# Reshaping a nanobody against a bacterial STAS domain-containing protein

Target sequence: MKFTIDKHEKYVIIQPHVELLDGDSAPKIKLEFLLRNSGGQRNIVFDLSHVKDADSSGLRTGLLAHRLCKAAGGVFILACANQRIKNLISVCKLDGVLTVAPNTAEAEDLIFSKELEKDLRGATEEG

Starting nanobody: EVQLVESGGGLVQAGGSLRLFCAASGFTVSDYFMAWLRQAPGKRREWVADIRPSGRAYYADSVKDRFTISRDNAKNTVSLQMNSLKPEDTAIYFCARLDVVRGPGGPSWRVSHVYWGQGTQVTVSS

The site is mainly a helical stretch of the target from E106 to E125, with E9 and Y11 nearby. All structures and outcomes here come from computation, and no affinity has been measured. Numbering is sequential along each chain rather than by an antibody scheme. Each candidate makes changes to the binder, starting from the baseline, the best design so far.

## CDR2 and CDR3 along the helix

The first candidate changes Y to R at position 58, where the CDR2 tyrosine hydrogen-bonds to target D109 and rests against D109 and L110. Does the binder become less sticky?

Result: Yes, far less, by prediction. No reliable binding pose emerges. Arginine could pair with aspartate, but its charge apparently cannot replace the fit of a flat ring tipped with a hydroxyl.

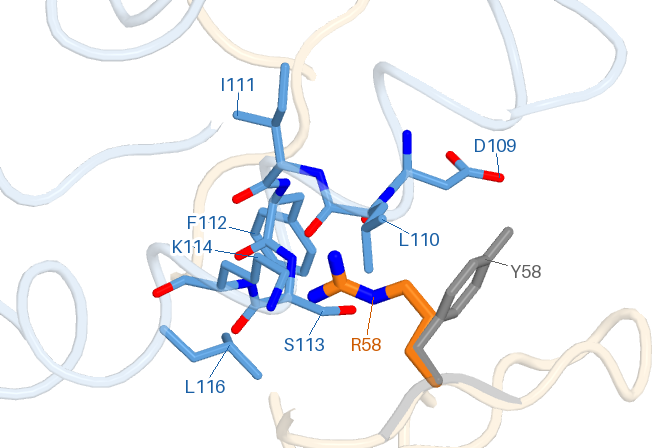
Y to R at position 58, overlaid on the earlier pose near target D109 and L110, with the old side chain gray, the new one orange and target residues blue. Dashes in these pictures mark polar contacts in a single prediction; only those that persist from model to model count as bonds in the text.

Take V to L at position 111 with S to K at position 112, both in CDR3. The valine contacts target F112, D119 and A123, while the serine grazes A123 and T124. Gain, loss or no change?

Result: A predicted gain, and both changes enter the baseline. Leucine contacts target F112, D119 and L120, while lysine only brushes T124. Some packing by binder L37, R52 and W116 disappears. Leucine's longer reach to a hydrophobic partner may explain the gain, though neither change is tested alone.

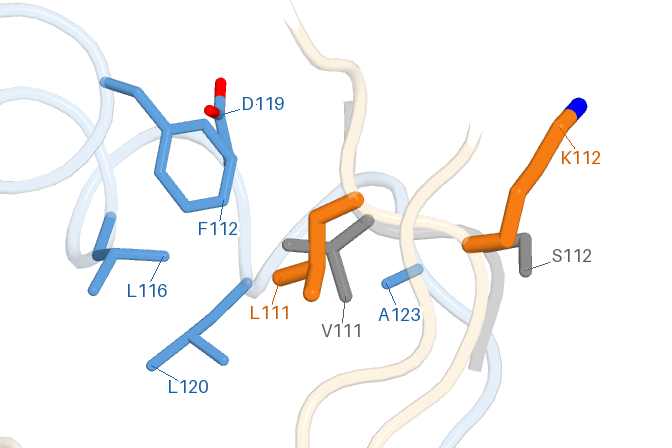
V to L at position 111 and S to K at position 112, near target F112, D119 and L120.

Next come Y to K at position 58 and H to L at position 113. The tyrosine engages target D109 and L110, and the histidine hydrogen-bonds to target T124. Would binding differ from the baseline's?

Result: Yes, it is predicted to be much weaker, with no dependable pose. The earlier arginine result casts suspicion on losing the tyrosine, but either change could contribute.

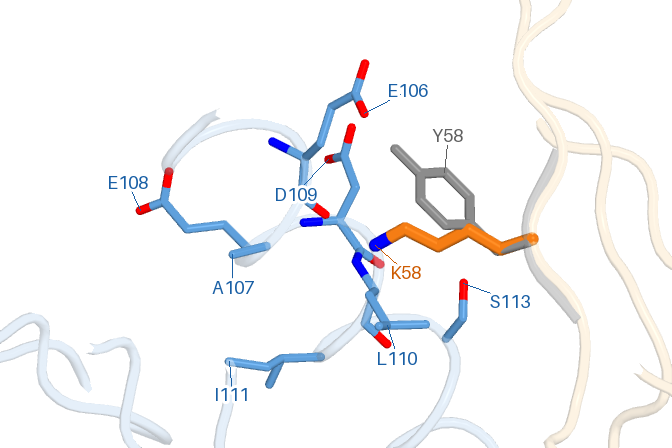
Y to K at position 58, overlaid on the earlier pose near target D109 and L110.

Consider L to V at position 111 with K to P at position 112. The leucine lies against target F112, D119 and L120, and the lysine skims T124. Is this candidate less sticky?

Result: Yes, much less in the model, which cannot place it confidently. Valine is accommodated in the starting design, so the likelier cause is proline, which restricts the backbone and may distort CDR3.

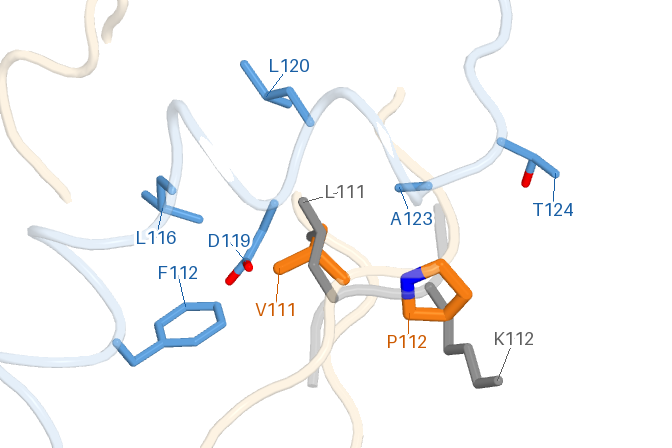
L to V at position 111 and K to P at position 112, overlaid on the earlier pose near target D119, L120 and T124.

## The rim and the hydrophobic face

This candidate combines P to G at position 107 with K to T at position 112. The proline rests on target H8, and the lysine lightly touches target T124. Is that a gain, a loss or neither?

Result: Essentially no predicted change, so the baseline stays. Glycine grazes target H8, Y11 and E108, threonine brushes T124, and binder S108 gains a backbone hydrogen bond to target Y11. Neither replaced side chain seems essential.

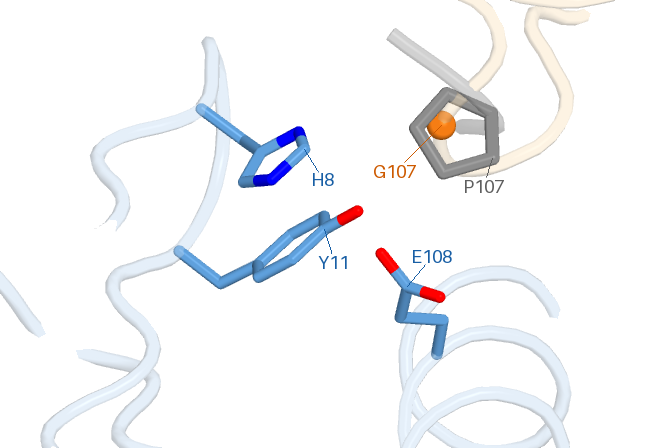
P to G at position 107, near target H8, Y11 and E108.

Now take R to H at position 56 and Y to W at position 115. The arginine lies against target E106 in a salt bridge, while the tyrosine has no lasting target contact. Would the nanobody bind any differently?

Result: No, predicted binding is about the same, and neither change is kept. Histidine hydrogen-bonds to target E106, perhaps standing in for the salt bridge, and tryptophan finds no steady partner.

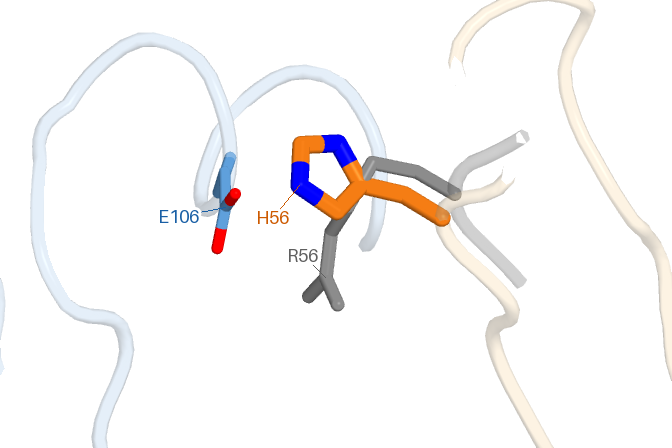
R to H at position 56, beside target E106.

The next change is L to I at position 98, where the CDR3 leucine contacts target L116. Does the binder lose stickiness?

Result: No, it is predicted to become stickier, and the change joins the baseline. Isoleucine touches both F112 and L116 on the target, while binder L111 gives up its contact with F112. Branching closer to the backbone probably suits this hydrophobic patch.

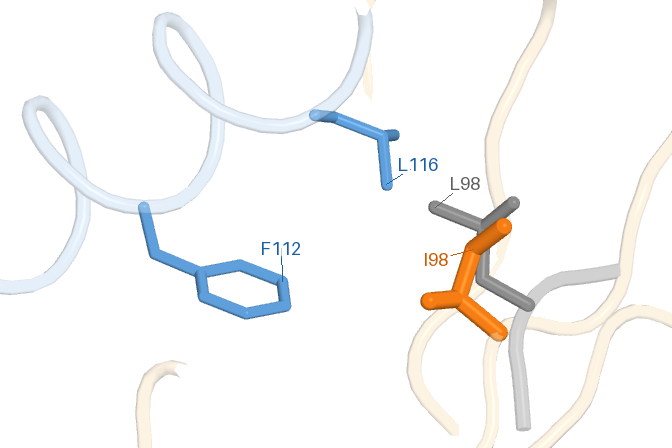
L to I at position 98, beside target F112 and L116.

## Around target D109 and L120

Consider Y to I at position 58, replacing the ring that lies on target D109 and L110 and the hydroxyl that bonds to D109. Gain, loss or no change?

Result: A large predicted loss, with no trustworthy pose. Isoleucine's side chain cannot hydrogen-bond, and hydrophobicity alone seems insufficient here.

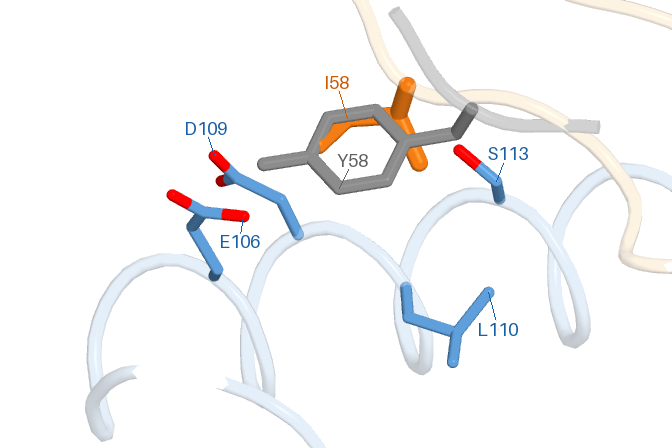
Y to I at position 58, near target D109 and L110.

Another candidate pairs Y to H at position 58 with L to D at position 111. The tyrosine meets target D109 and L110, and the leucine now sits against target L116, D119 and L120. Would binding differ?

Result: Yes, it is computed to be far weaker, and the pose is uncertain. Histidine may be too short, and aspartate would put negative charge beside target D119 and two leucines. Their effects cannot be separated.

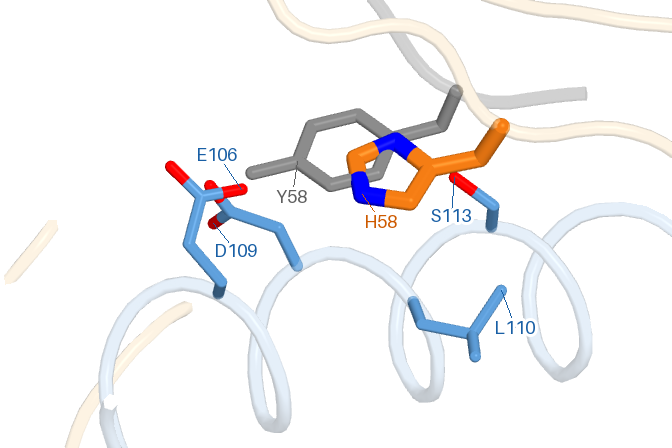
Y to H at position 58, near target D109 and L110.

With Y to N at position 58, a small amide replaces the aromatic partner of target D109 and L110. Is the binder less sticky?

Result: Yes, the prediction falls sharply. Asparagine still touches target D109 but loses the hydrogen bond and the L110 contact. Binder R56 gains a salt bridge to target D109, while binder I98 loses target F112. Polarity without tyrosine's reach appears inadequate.

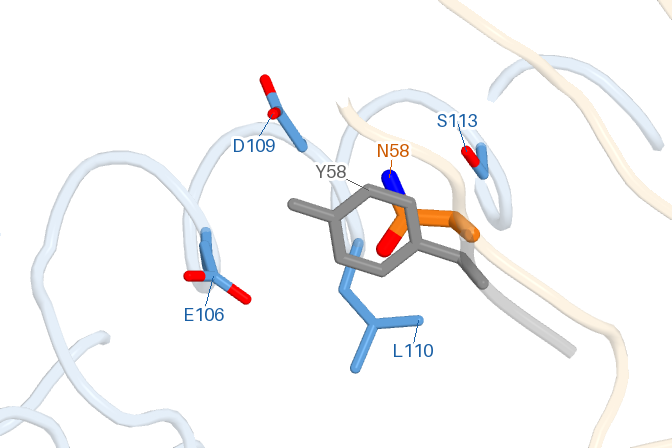
Y to N at position 58, near target D109 and L110.

Take L to Y at position 111, where leucine contacts target L116, D119 and L120. Does binding gain, lose or hold?

Result: It loses heavily in the prediction. Tyrosine retains target L116 and D119 but not L120. Binder W47 takes over the contact with target L110 from binder Y58, and binder I98 loses target F112. These scattered shifts suggest that the bulky ring disturbs how the binder sits.

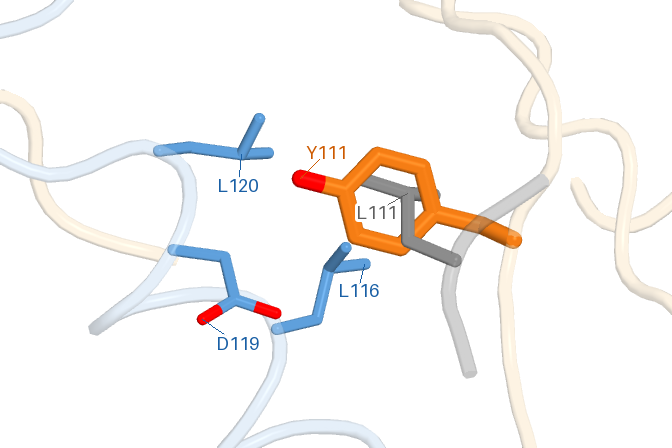
L to Y at position 111, near target L116, D119 and L120.

## Polar contacts and their neighbours

The change here is S to G at position 108, a CDR3 serine with no persistent target contact. Would this candidate bind differently from the baseline?

Result: No, modelled binding is much the same, and the serine stays. Glycine only grazes target Y11, so the side chain here probably contributes little.

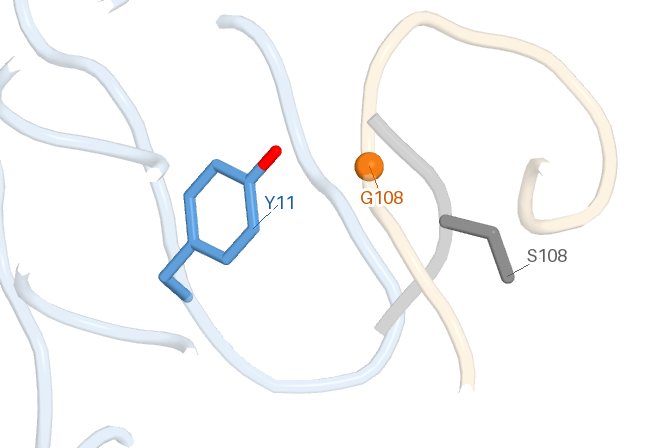
S to G at position 108, near target Y11.

Consider D to L at position 50, where the CDR2 aspartate hydrogen-bonds to target S113. Does the binder become less sticky?

Result: Yes, far less is expected, and no convincing pose appears. Leucine cannot accept a hydrogen bond through its side chain and may leave the target's hydroxyl buried without a partner.

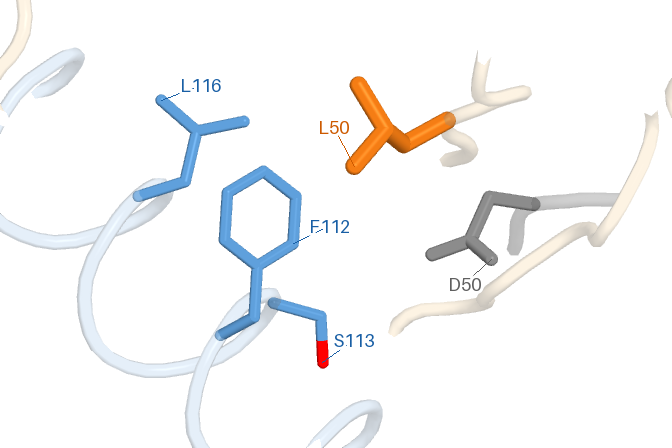
D to L at position 50, near target F112, S113 and L116.

Next is R to N at position 52. This arginine forms a salt bridge with target D109, lies against it, and hydrogen-bonds to its backbone and to target S113. Gain, loss or no change?

Result: A large computed loss, with the binder's placement unresolved. Short, neutral asparagine probably cannot span that network.

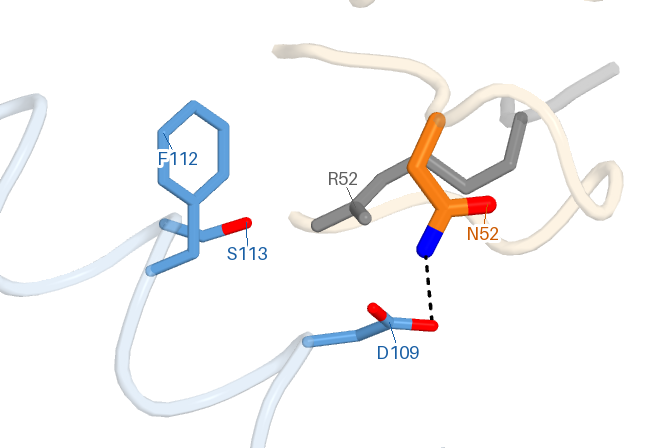
R to N at position 52, near target D109, F112 and S113.

Combine R to G at position 110 with V to L at position 114. The arginine forms a salt bridge with target E9, and the valine skims target L120. Would binding be any different?

Result: Yes, far weaker by prediction. Glycine has no steady contact, and the new leucine still only skims target L120. Binder L111 and W116 lose their packing against that residue, while binder L37 gains it. Both the missing salt bridge and the repacking could matter.

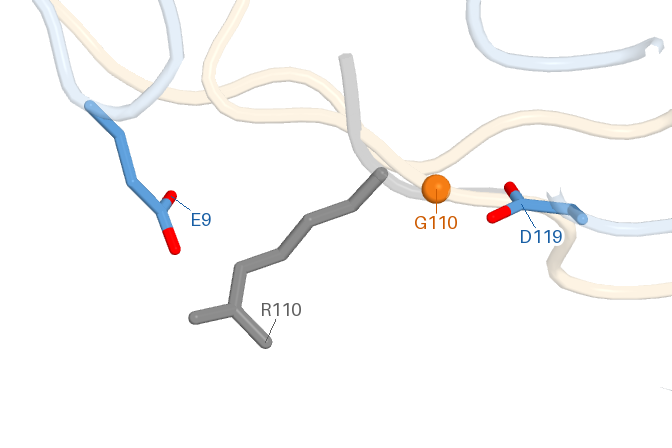
R to G at position 110, with target E9 and D119.

Take R to K at position 56 with Y to M at position 58. The arginine pairs with target E106, and the tyrosine engages target D109 and L110. Does stickiness drop?

Result: Yes, steeply in the model, which finds no reliable pose. Lysine preserves the charge, whereas methionine has neither ring nor hydroxyl, making position 58 the likelier cause.

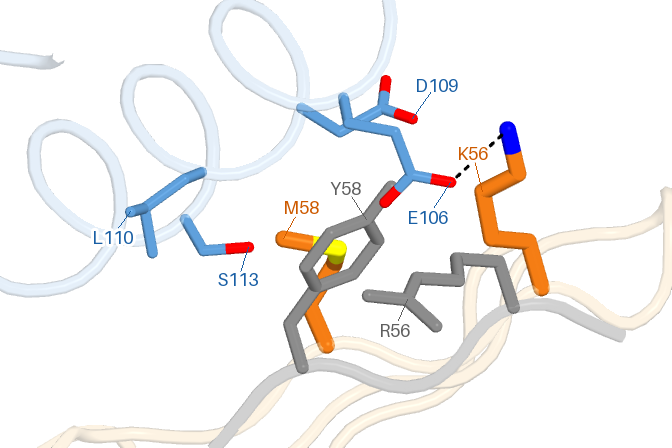
R to K at position 56 and Y to M at position 58, near target E106, D109 and L110.

Now pair R to K at position 102 with V to L at position 114. The arginine has no stable target contact, and the valine brushes target L120. Is this a gain, a loss or neither?

Result: A predicted loss. Lysine finds no steady partner and leucine only brushes target L120, while binder I98 loses target F112 and binder W116 loses target L120. That W116 contact disappears in both candidates with leucine at 114, which suggests crowding without proving it.

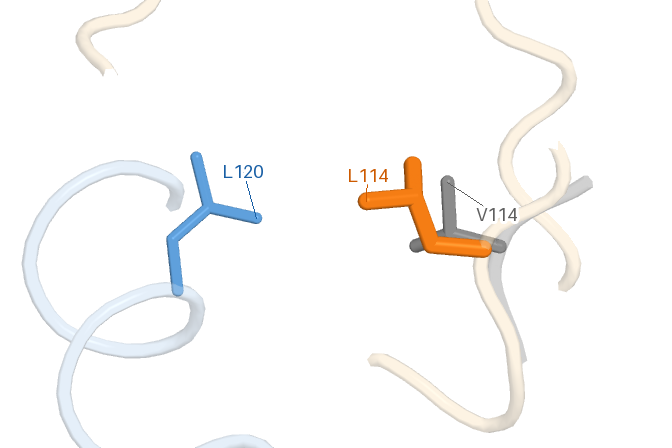
V to L at position 114, near target L120.

Consider R to N at position 110 alone, replacing the salt-bridge partner of target E9. Would the nanobody bind differently?

Result: Yes, it is predicted to bind much more weakly. Asparagine scarcely reaches target E9, and binder L37 gains contact with target L120. This isolates the arginine's importance, which probably lies in its charge and length.

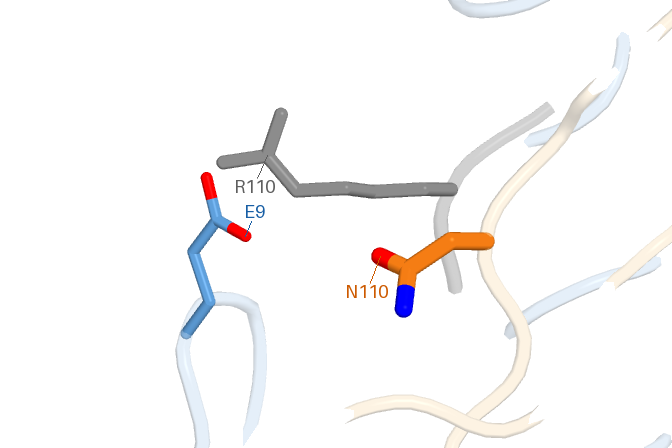
R to N at position 110, beside target E9.

## The whole interface

The best design carries L to I at position 98, V to L at position 111 and S to K at position 112. It is predicted to bind far better than the start, with moderate confidence in the modelled interface.

Final sequence: EVQLVESGGGLVQAGGSLRLFCAASGFTVSDYFMAWLRQAPGKRREWVADIRPSGRAYYADSVKDRFTISRDNAKNTVSLQMNSLKPEDTAIYFCARIDVVRGPGGPSWRLKHVYWGQGTQVTVSS

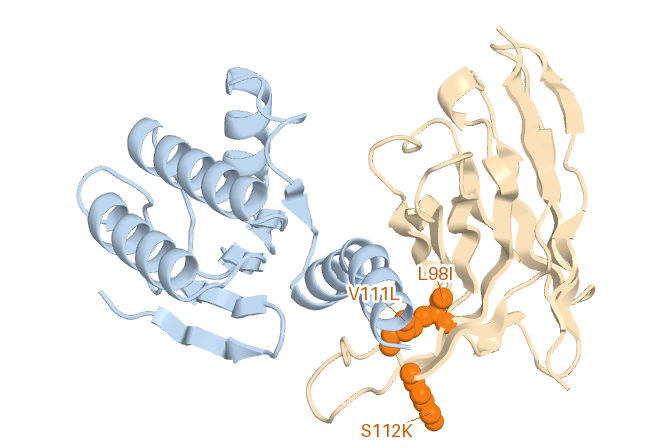
The final complex, with the target pale blue, the binder pale orange and side chains that differ from the start as orange spheres.

The predictions favor a precise polar network in the binder's CDR2: Y58 on target D109 and L110, R52 bridging target D109 and S113, and D50 bonding to target S113. In CDR3, they favor arginine at 110 facing target E9, and medium-sized aliphatic residues, I98 and L111, on the target's hydrophobic stripe of F112, L116 and L120. Binder F33, W47, V100, W109 and W116 also line the helix, though none is varied.

Binder positions 56, 107, 108, 112 and 115 tolerate at least some substitution. The predictions argue against replacing Y58, removing the charged side chains at 50, 52 or 110, or putting a bulky ring at 111. On the weaker evidence of paired changes, they also disfavor aspartate at 111, proline at 112 and leucine at 114.